Recognition of ClpS by a designed nanobody

The starting design is a nanobody of 120 residues that finds no well-defined position on its target, the bacterial ATP-dependent Clp protease adaptor ClpS. All structures and binding outcomes described here are computed, with no laboratory measurement behind them.

Target sequence: MSTQTQEVLELEVVETLEKNIVVFNDEVNTFDHVIDTFVSILKHSEHQAEQCAWIIHTKGKCKVKNGTYEDLEPLCTAILDSGINAEIQ

Starting nanobody: QVQLQESGGGLVQAGGSLRLSCAASGSLSSFKIVGWYRQAPGKQRELLASIFSSGTTLYADSVKDRFTISRDNAKNTVYLQINSLKPEDTAVYYCNSSPETSWSRSNSYWGQGTQVTVSS

Here is the predicted structure of the unmutated complex.
């Protein structure tokens, strides 16, 4: 088995395991709370968090983090505990 | 109670450019997040670009290569530079401002709009 074949398989496995945290808009949170939550929990830059919060506000939802389910589950739980509506898709 | 006034629209040939302005007066606490929208006859109003008081910007995919939003806080004015205009860009262009304290759209303010007409 060549090294090239194993690298291709590893990339394909990573791509098929990719999930996303999706956050949904609501009428109760503030922009500041949402932005602070994305920076602290998801490690967004302030600009990235502002962009995501605006997309959720204007389009109803946004994918805010990709990763494996195992990596995303504790982050999604923390977002839910902060009062923000989210799920892994 | 912010008051918004758009300007800079007009008739332009395809391939041309315009700079739209959104000037704010009154209570400026609501001039923190500004979006530019457009609405063609019979169509829904669509978001084109947004800018935060921090300078963070966001663009709709349909215009990100041709439109540039910018902000002059000293003049309380937000600009939309619209380049490489096409006839399908013909619409009334509106600015909208929101306070950054509410994720709800109910606390936003609209200008009266400025007409952009692009001839072929």
């Amino acid at each position: 088995m060549s090294t090239q074949t194993q690298e291709v398989l590893e990339l394909e496995v990573v791509e098929t395991l990719e999930k996303n945290i999706v956050v949904f808009n609501d009428e109760v949170n503030t922009f500041d709370h949402v932005i602070d939550t994305f920076v602290s929990i998801l490690k967004h830059s302030e600009h990235q968090a502002e962009q995501c919060a605006w997309i959720i506000h204007t389009k109803g939802k946004c994918k805010v983090k990709n990763g494996t389910y195992e990596d995303l589950e504790p982050l999604c739980t923390a977002i839910l505990d902060s009062g923000i509506n989210a799920e892994i898709q | 109670q912010v008051q918004l006034q758009e300007s800079g629209g007009g008739l332009v040939q395809a391939g041309g450019s315009l700079r739209l302005s959104c000037a704010a007066s009154g209570s400026l606490s609501s001039f923190k997040i500004v979006g530019w929208y457009r609405q063609a006859p019979g169509k829904q109003r669509e978001l084109l670009a947004s800018i935060f008081s921090s300078g963070t910007t966001l663009y709709a995919d349909s215009v990100k290569d041709r439109f540039t939003i910018s902000r002059d806080n000293a003049k309380n004015t937000v600009y939309l530079q619209i380049n490489s205009l096409k006839p399908e860009d013909t619409a009334v262009y509106y600015c909208n401002s929101s306070p950054e304290t509410s994720w709800s759209r109910s606390n936003s303010y609209w200008g009266q709009g400025t007409q952009v007409t692009v001839s072929s």

Residues are numbered sequentially along each chain, not by an antibody scheme. Each candidate is made from, and compared with, the best design so far, called the reference.

The first candidate carries p.Leu58Lys in the nanobody's CDR2 loop and is predicted to bind more weakly. A hydrophobic side chain gives way to a flexible, positively charged one. Neither version docks reliably, so no contact accounts for the difference, and the starting design remains the reference.

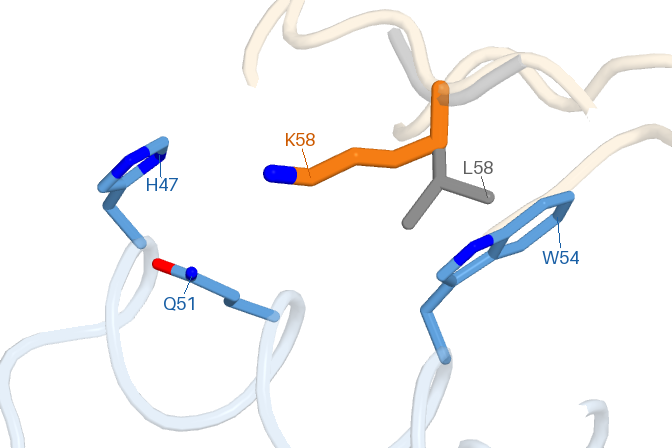
The p.Leu58Lys replacement, with the old binder laid onto the new pose, shows the old side chain in gray, the new one in orange, and target His47, Gln51 and Trp54 in blue. The close-ups each come from a single predicted structure, whose polar contacts are dashed; only those that persist from model to model count as bonds in the text.

Nearby in CDR2, p.Thr56Lys is predicted to diminish binding. A short hydroxyl-bearing side chain becomes a long cation, and the nanobody's placement stays uncertain. Threonine is retained.

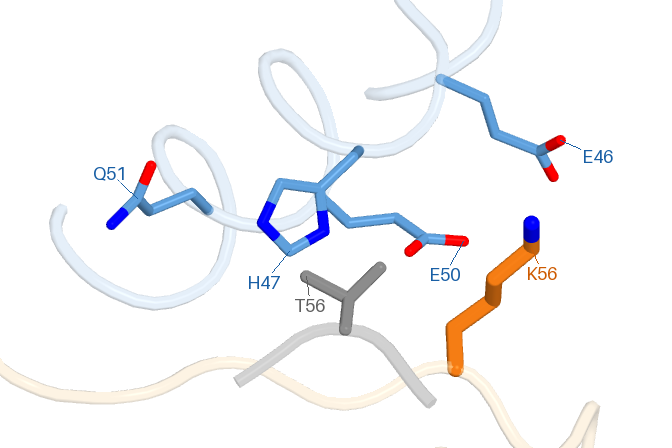
The p.Thr56Lys replacement is shown with target Glu46, His47, Glu50 and Gln51.

With p.Ser54Lys, in the same loop, the prediction is again weaker binding, and there is still no dependable interface to interpret. Added positive charge helps at none of these CDR2 positions, and the reference stands.

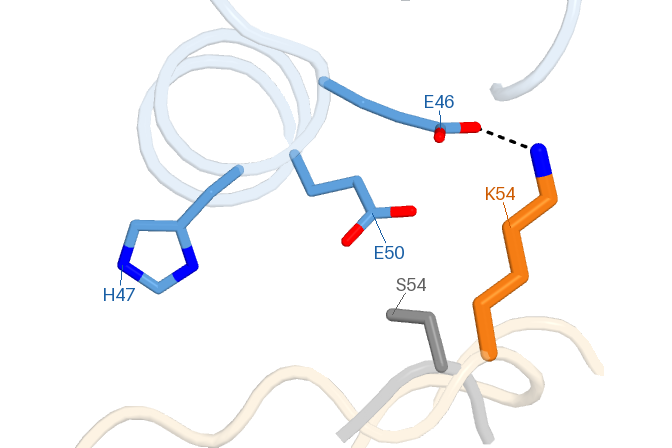
Target Glu46, His47 and Glu50 appear with p.Ser54Lys.

The CDR1 replacement p.Ile33Leu is predicted to boost binding greatly. The nanobody now takes up a definite position, with its Leu33 against target Phe31, Trp54 and His57. Leucine has the same size as isoleucine but branches one carbon farther from the backbone, so the gain probably reflects a closer fit in shape to these rings. This candidate becomes the reference.

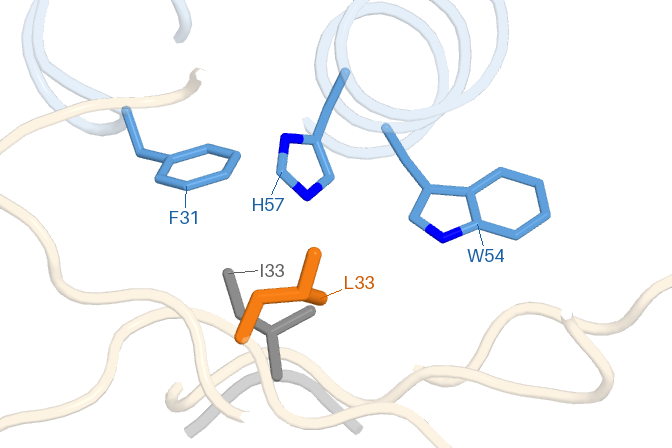
The p.Ile33Leu replacement is drawn with target Phe31, Trp54 and His57.

In CDR3, p.Ser104Thr gives a candidate predicted to bind far more weakly. Binder Ser104 lies against target Glu27 and hydrogen-bonds to it, whereas the threonine version has no settled placement. Since threonine keeps the hydroxyl, its extra methyl group may crowd the site or disturb the loop. Serine stays.

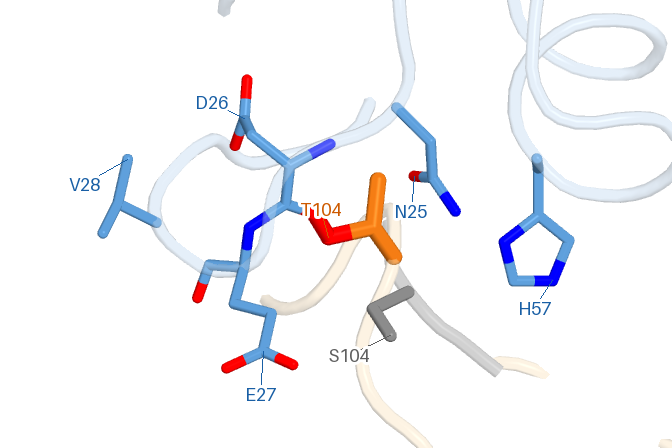
The p.Ser104Thr replacement is shown with target Asn25, Asp26, Glu27, Val28 and His57.

Also in CDR3, p.Thr101Gly is predicted to boost binding. Binder Thr101 only grazes target Asn29 and Thr30, while Gly101 forms a main-chain hydrogen bond with the backbone of target Phe31. Binder Glu100 gives up its own bonds to target Thr30 and Phe31, and binder Leu33 loses touch with target His57. In return, binder Lys32 settles against target Asp32, and binder Arg105 meets target Asn25 and bonds to the backbone of His57. The conformational freedom of glycine plausibly lets the loop reseat itself. The replacement is carried forward.

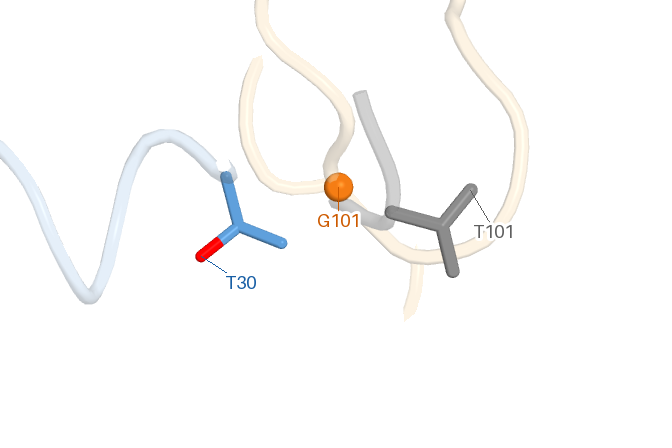
Target Thr30 is drawn with p.Thr101Gly.

The next candidate combines p.Arg105Leu with p.Ser108Gln and is predicted to bind more tightly. Binder Leu105 still rests on target His57, but lacks arginine's contacts with target Asn25 and its hydrogen bonds to the backbone of His57 and Thr58. Binder Gln108 brushes target His57, where serine had no lasting partner, and binder Trp103 gains a hydrogen bond to target Asn25. This comparison alone cannot divide the credit, and both replacements enter the reference.

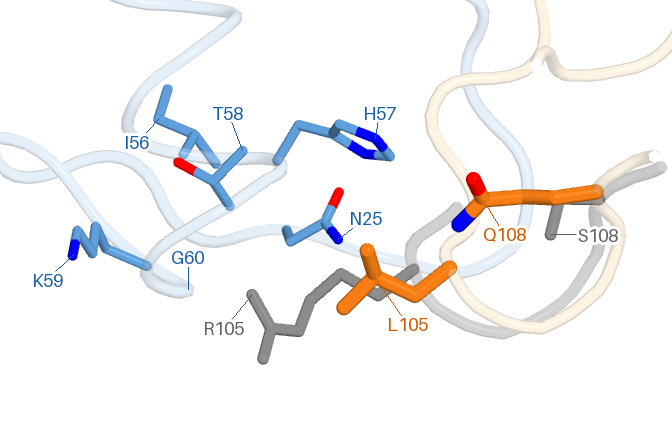
The p.Arg105Leu and p.Ser108Gln replacements appear with target Asn25 and Ile56 through Gly60.

After p.Leu105Thr, predicted binding is essentially unchanged. Threonine leans on target His57 as leucine does, suggesting that this contact does not require a large hydrophobic group. The reference keeps Leu105.

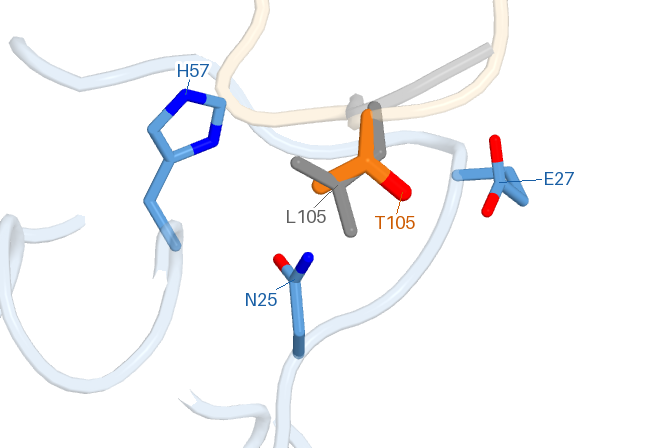
The p.Leu105Thr replacement is shown with target Asn25, Glu27 and His57.

Together, p.Phe52Ile and p.Gly101Leu are predicted to diminish binding sharply. In the reference, binder Phe52 lies against target Phe31, Glu50 and Trp54, and binder Gly101 bonds to the target backbone. The candidate no longer docks in a defined way. Loss of the aromatic ring, added bulk in CDR3, or both could be responsible, and neither replacement is kept.

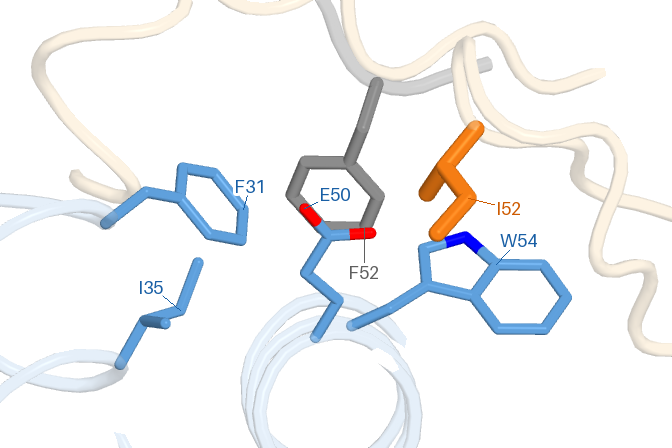
The p.Phe52Ile replacement is drawn with target Phe31, Ile35, Glu50 and Trp54.

A candidate bearing p.Leu33Phe is predicted to bind much more weakly. The new ring touches target Phe31 and His57 but loses leucine's contact with Trp54, and neighboring binder Lys32 no longer rests against target Asp32. Closer contact and a hydrogen bond between binder Gln108 and target His57 do not compensate. With isoleucine also faring poorly, this site appears to select for shape as well as hydrophobicity. Leucine remains.

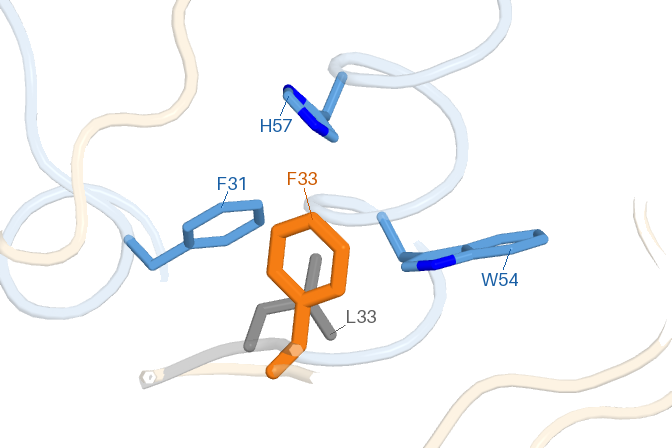
Target Phe31, Trp54 and His57 are shown with p.Leu33Phe.

The replacement p.Leu105Arg restores the original residue and is predicted to boost binding. Where leucine reaches only target His57, arginine also meets Asn25 and Gly60 and hydrogen-bonds to the backbone of His57 and Thr58. Its long side chain and guanidinium donors seem well suited to exposed carbonyl groups at the end of this target helix. Binder Thr56 gains contact with target Glu50, while binder Trp103 loses its recently acquired bond to target Asn25.

This candidate becomes the reference. It differs from the earlier reference containing Gly101 and Arg105 only by Gln108, which suggests that glutamine supplied the benefit when it arrived with Leu105, although its light contact hardly explains why.

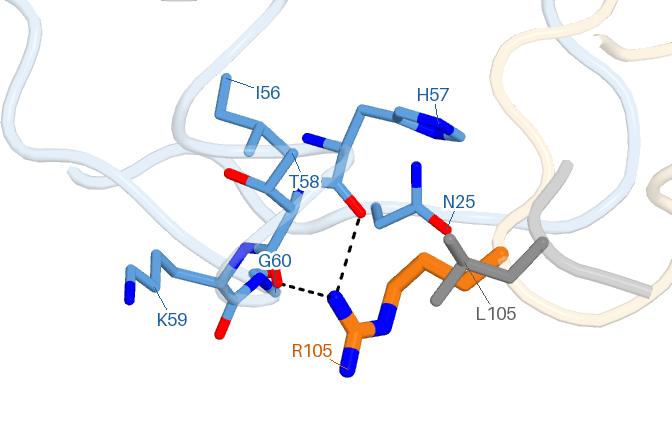
The p.Leu105Arg replacement appears with target Asn25 and Ile56 through Gly60.

Another reversion, p.Gly101Thr, is predicted to diminish binding. Threonine again skims target Asn29 and Thr30, and the backbone bond with target Phe31 passes back to binder Glu100. Binder Lys32 and Arg105 lose the contacts they gained with glycine, although binder Ser98 now engages target Phe31 and His57. This reversal supports the idea that glycine helps by positioning other residues, and Gly101 stays.

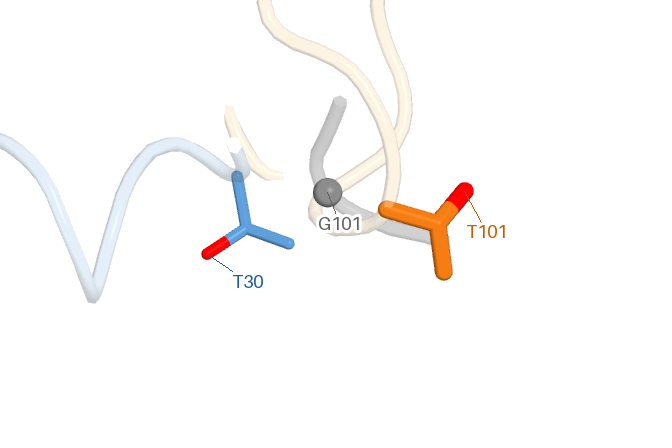
The p.Gly101Thr replacement is shown with target Thr30.

Pairing p.Ser30Thr with p.Ser106Glu leaves predicted binding about the same. Binder position 30 has no persistent target contact in either form. Binder Ser106 hydrogen-bonds to target Glu27, whereas glutamate lies against it and brings like charges together. That would ordinarily be unfavorable, so the contacts do not explain the neutral result. The pair is not adopted.

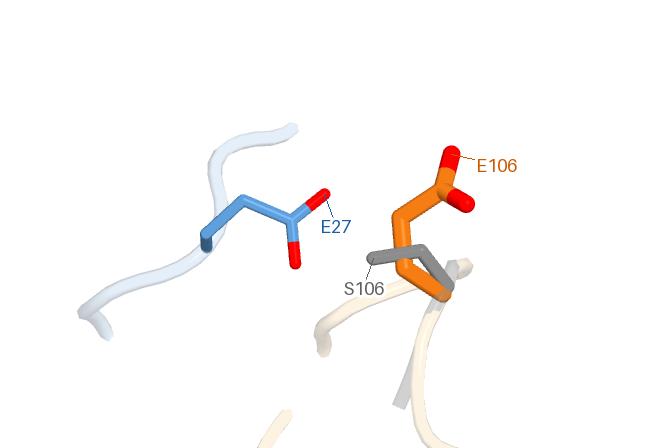
Target Glu27 is drawn with p.Ser106Glu.

The candidate with p.Leu58Tyr is predicted to bind about as tightly as the reference. Either side chain covers target Gln51 and Trp54. Binder Leu33 regains contact with target His57, while binder Leu47 and Thr56 lose their packing against target Trp54 and Glu50, respectively. There seems to be room for a ring but no net advantage, and leucine is retained.

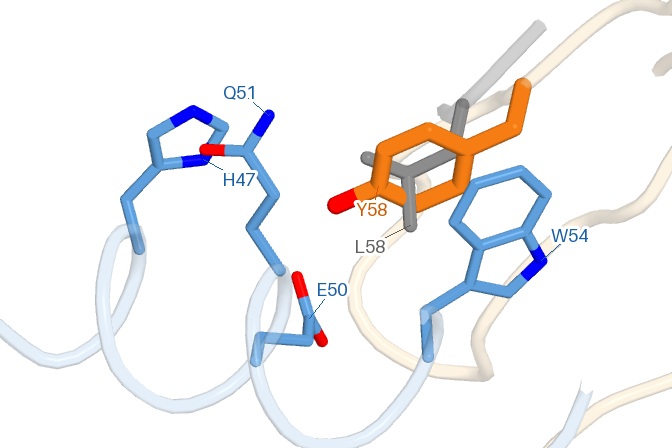
The p.Leu58Tyr replacement appears with target His47, Glu50, Gln51 and Trp54.

With p.Phe52Met and p.Ser98Thr, the nanobody is predicted to bind far more weakly. Binder Met52 keeps contact with target Phe31 and Glu50 but not Trp54, while binder Thr98 hydrogen-bonds to target His57, which serine scarcely reaches. Binder Trp103 trades target Phe24 for Thr30 and a bond to the backbone of Ala53, and binder Gly101 loses its backbone bond. Target Asp32 loses its packing with binder Lys32 and now has the like charge of binder Glu100 close by. Either replacement could drive this rearrangement, and both are set aside.

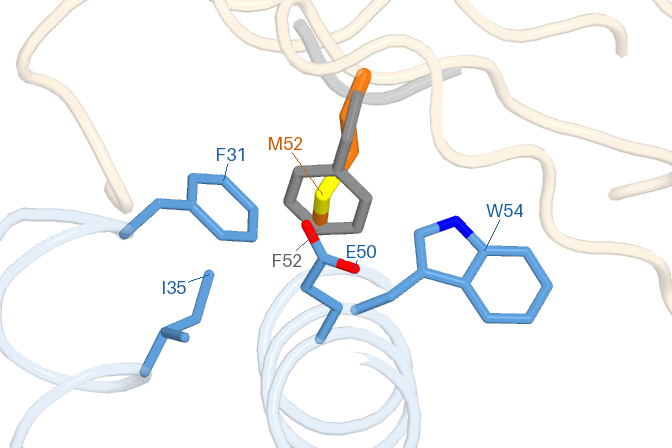
The p.Phe52Met replacement is shown with target Phe31, Ile35, Glu50 and Trp54.

In CDR3, p.Ser104Asn is predicted to diminish binding. Asparagine still touches target Glu27 but does not reproduce serine's hydrogen bond, and binder Ser106 loses its bond to the same glutamate. Taken with the threonine result, this suggests that the site prefers a small, unbranched hydroxyl side chain. The reference is unchanged.

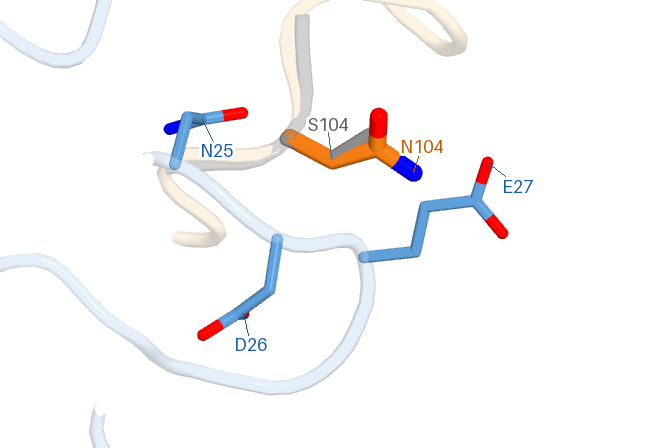
Target Asn25, Asp26 and Glu27 appear with p.Ser104Asn.

The best design overall is the candidate in which Arg105 is restored. It differs from the start by p.Ile33Leu, p.Thr101Gly and p.Ser108Gln, has a well-defined modelled interface, and is predicted to bind far more tightly.

Final nanobody: QVQLQESGGGLVQAGGSLRLSCAASGSLSSFKLVGWYRQAPGKQRELLASIFSSGTTLYADSVKDRFTISRDNAKNTVYLQINSLKPEDTAVYYCNSSPEGSWSRSNQYWGQGTQVTVSS

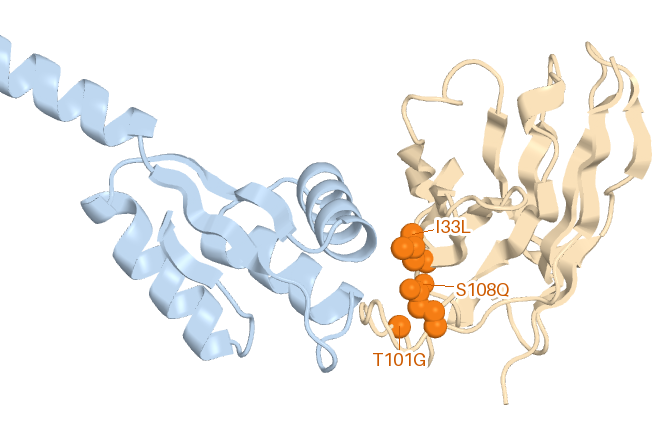
The whole final complex is shown with the target in pale blue, the binder in pale orange, and the side chains that differ from the start as orange spheres.

The predictions favor a binder that closely fits the aromatic surface of target Phe31 and Trp54. Leucine at binder position 33 is the clearest preference, with binder Leu47, Ser50, Phe52 and Leu58 also gathered around Trp54. At the polar margins, binder Lys32 forms a salt bridge with target Asp32, and the hydroxyls of binder Ser54 and Thr56 suit target Glu50.

In CDR3, binder Trp103, which is never varied, lies among target Phe24, Phe31, Val34 and Ile56 and hydrogen-bonds to the target's Asn25 to Asn29 loop. Around it, the predictions favor glycine at binder position 101 for backbone pairing, serine at 104 for target Glu27, arginine at 105 for the target's helix end and, by inference, glutamine at 108.

The predictions disfavor isoleucine or phenylalanine at binder position 33, threonine at 101, and threonine or asparagine at 104, as well as lysine at 54, 56 or 58 in the starting design. Binder Phe52 is prudently kept, although it is only ever replaced alongside another residue. Even chemically conservative replacements call for care, since moving or adding one methyl group can decide whether the modelled complex has a defined structure.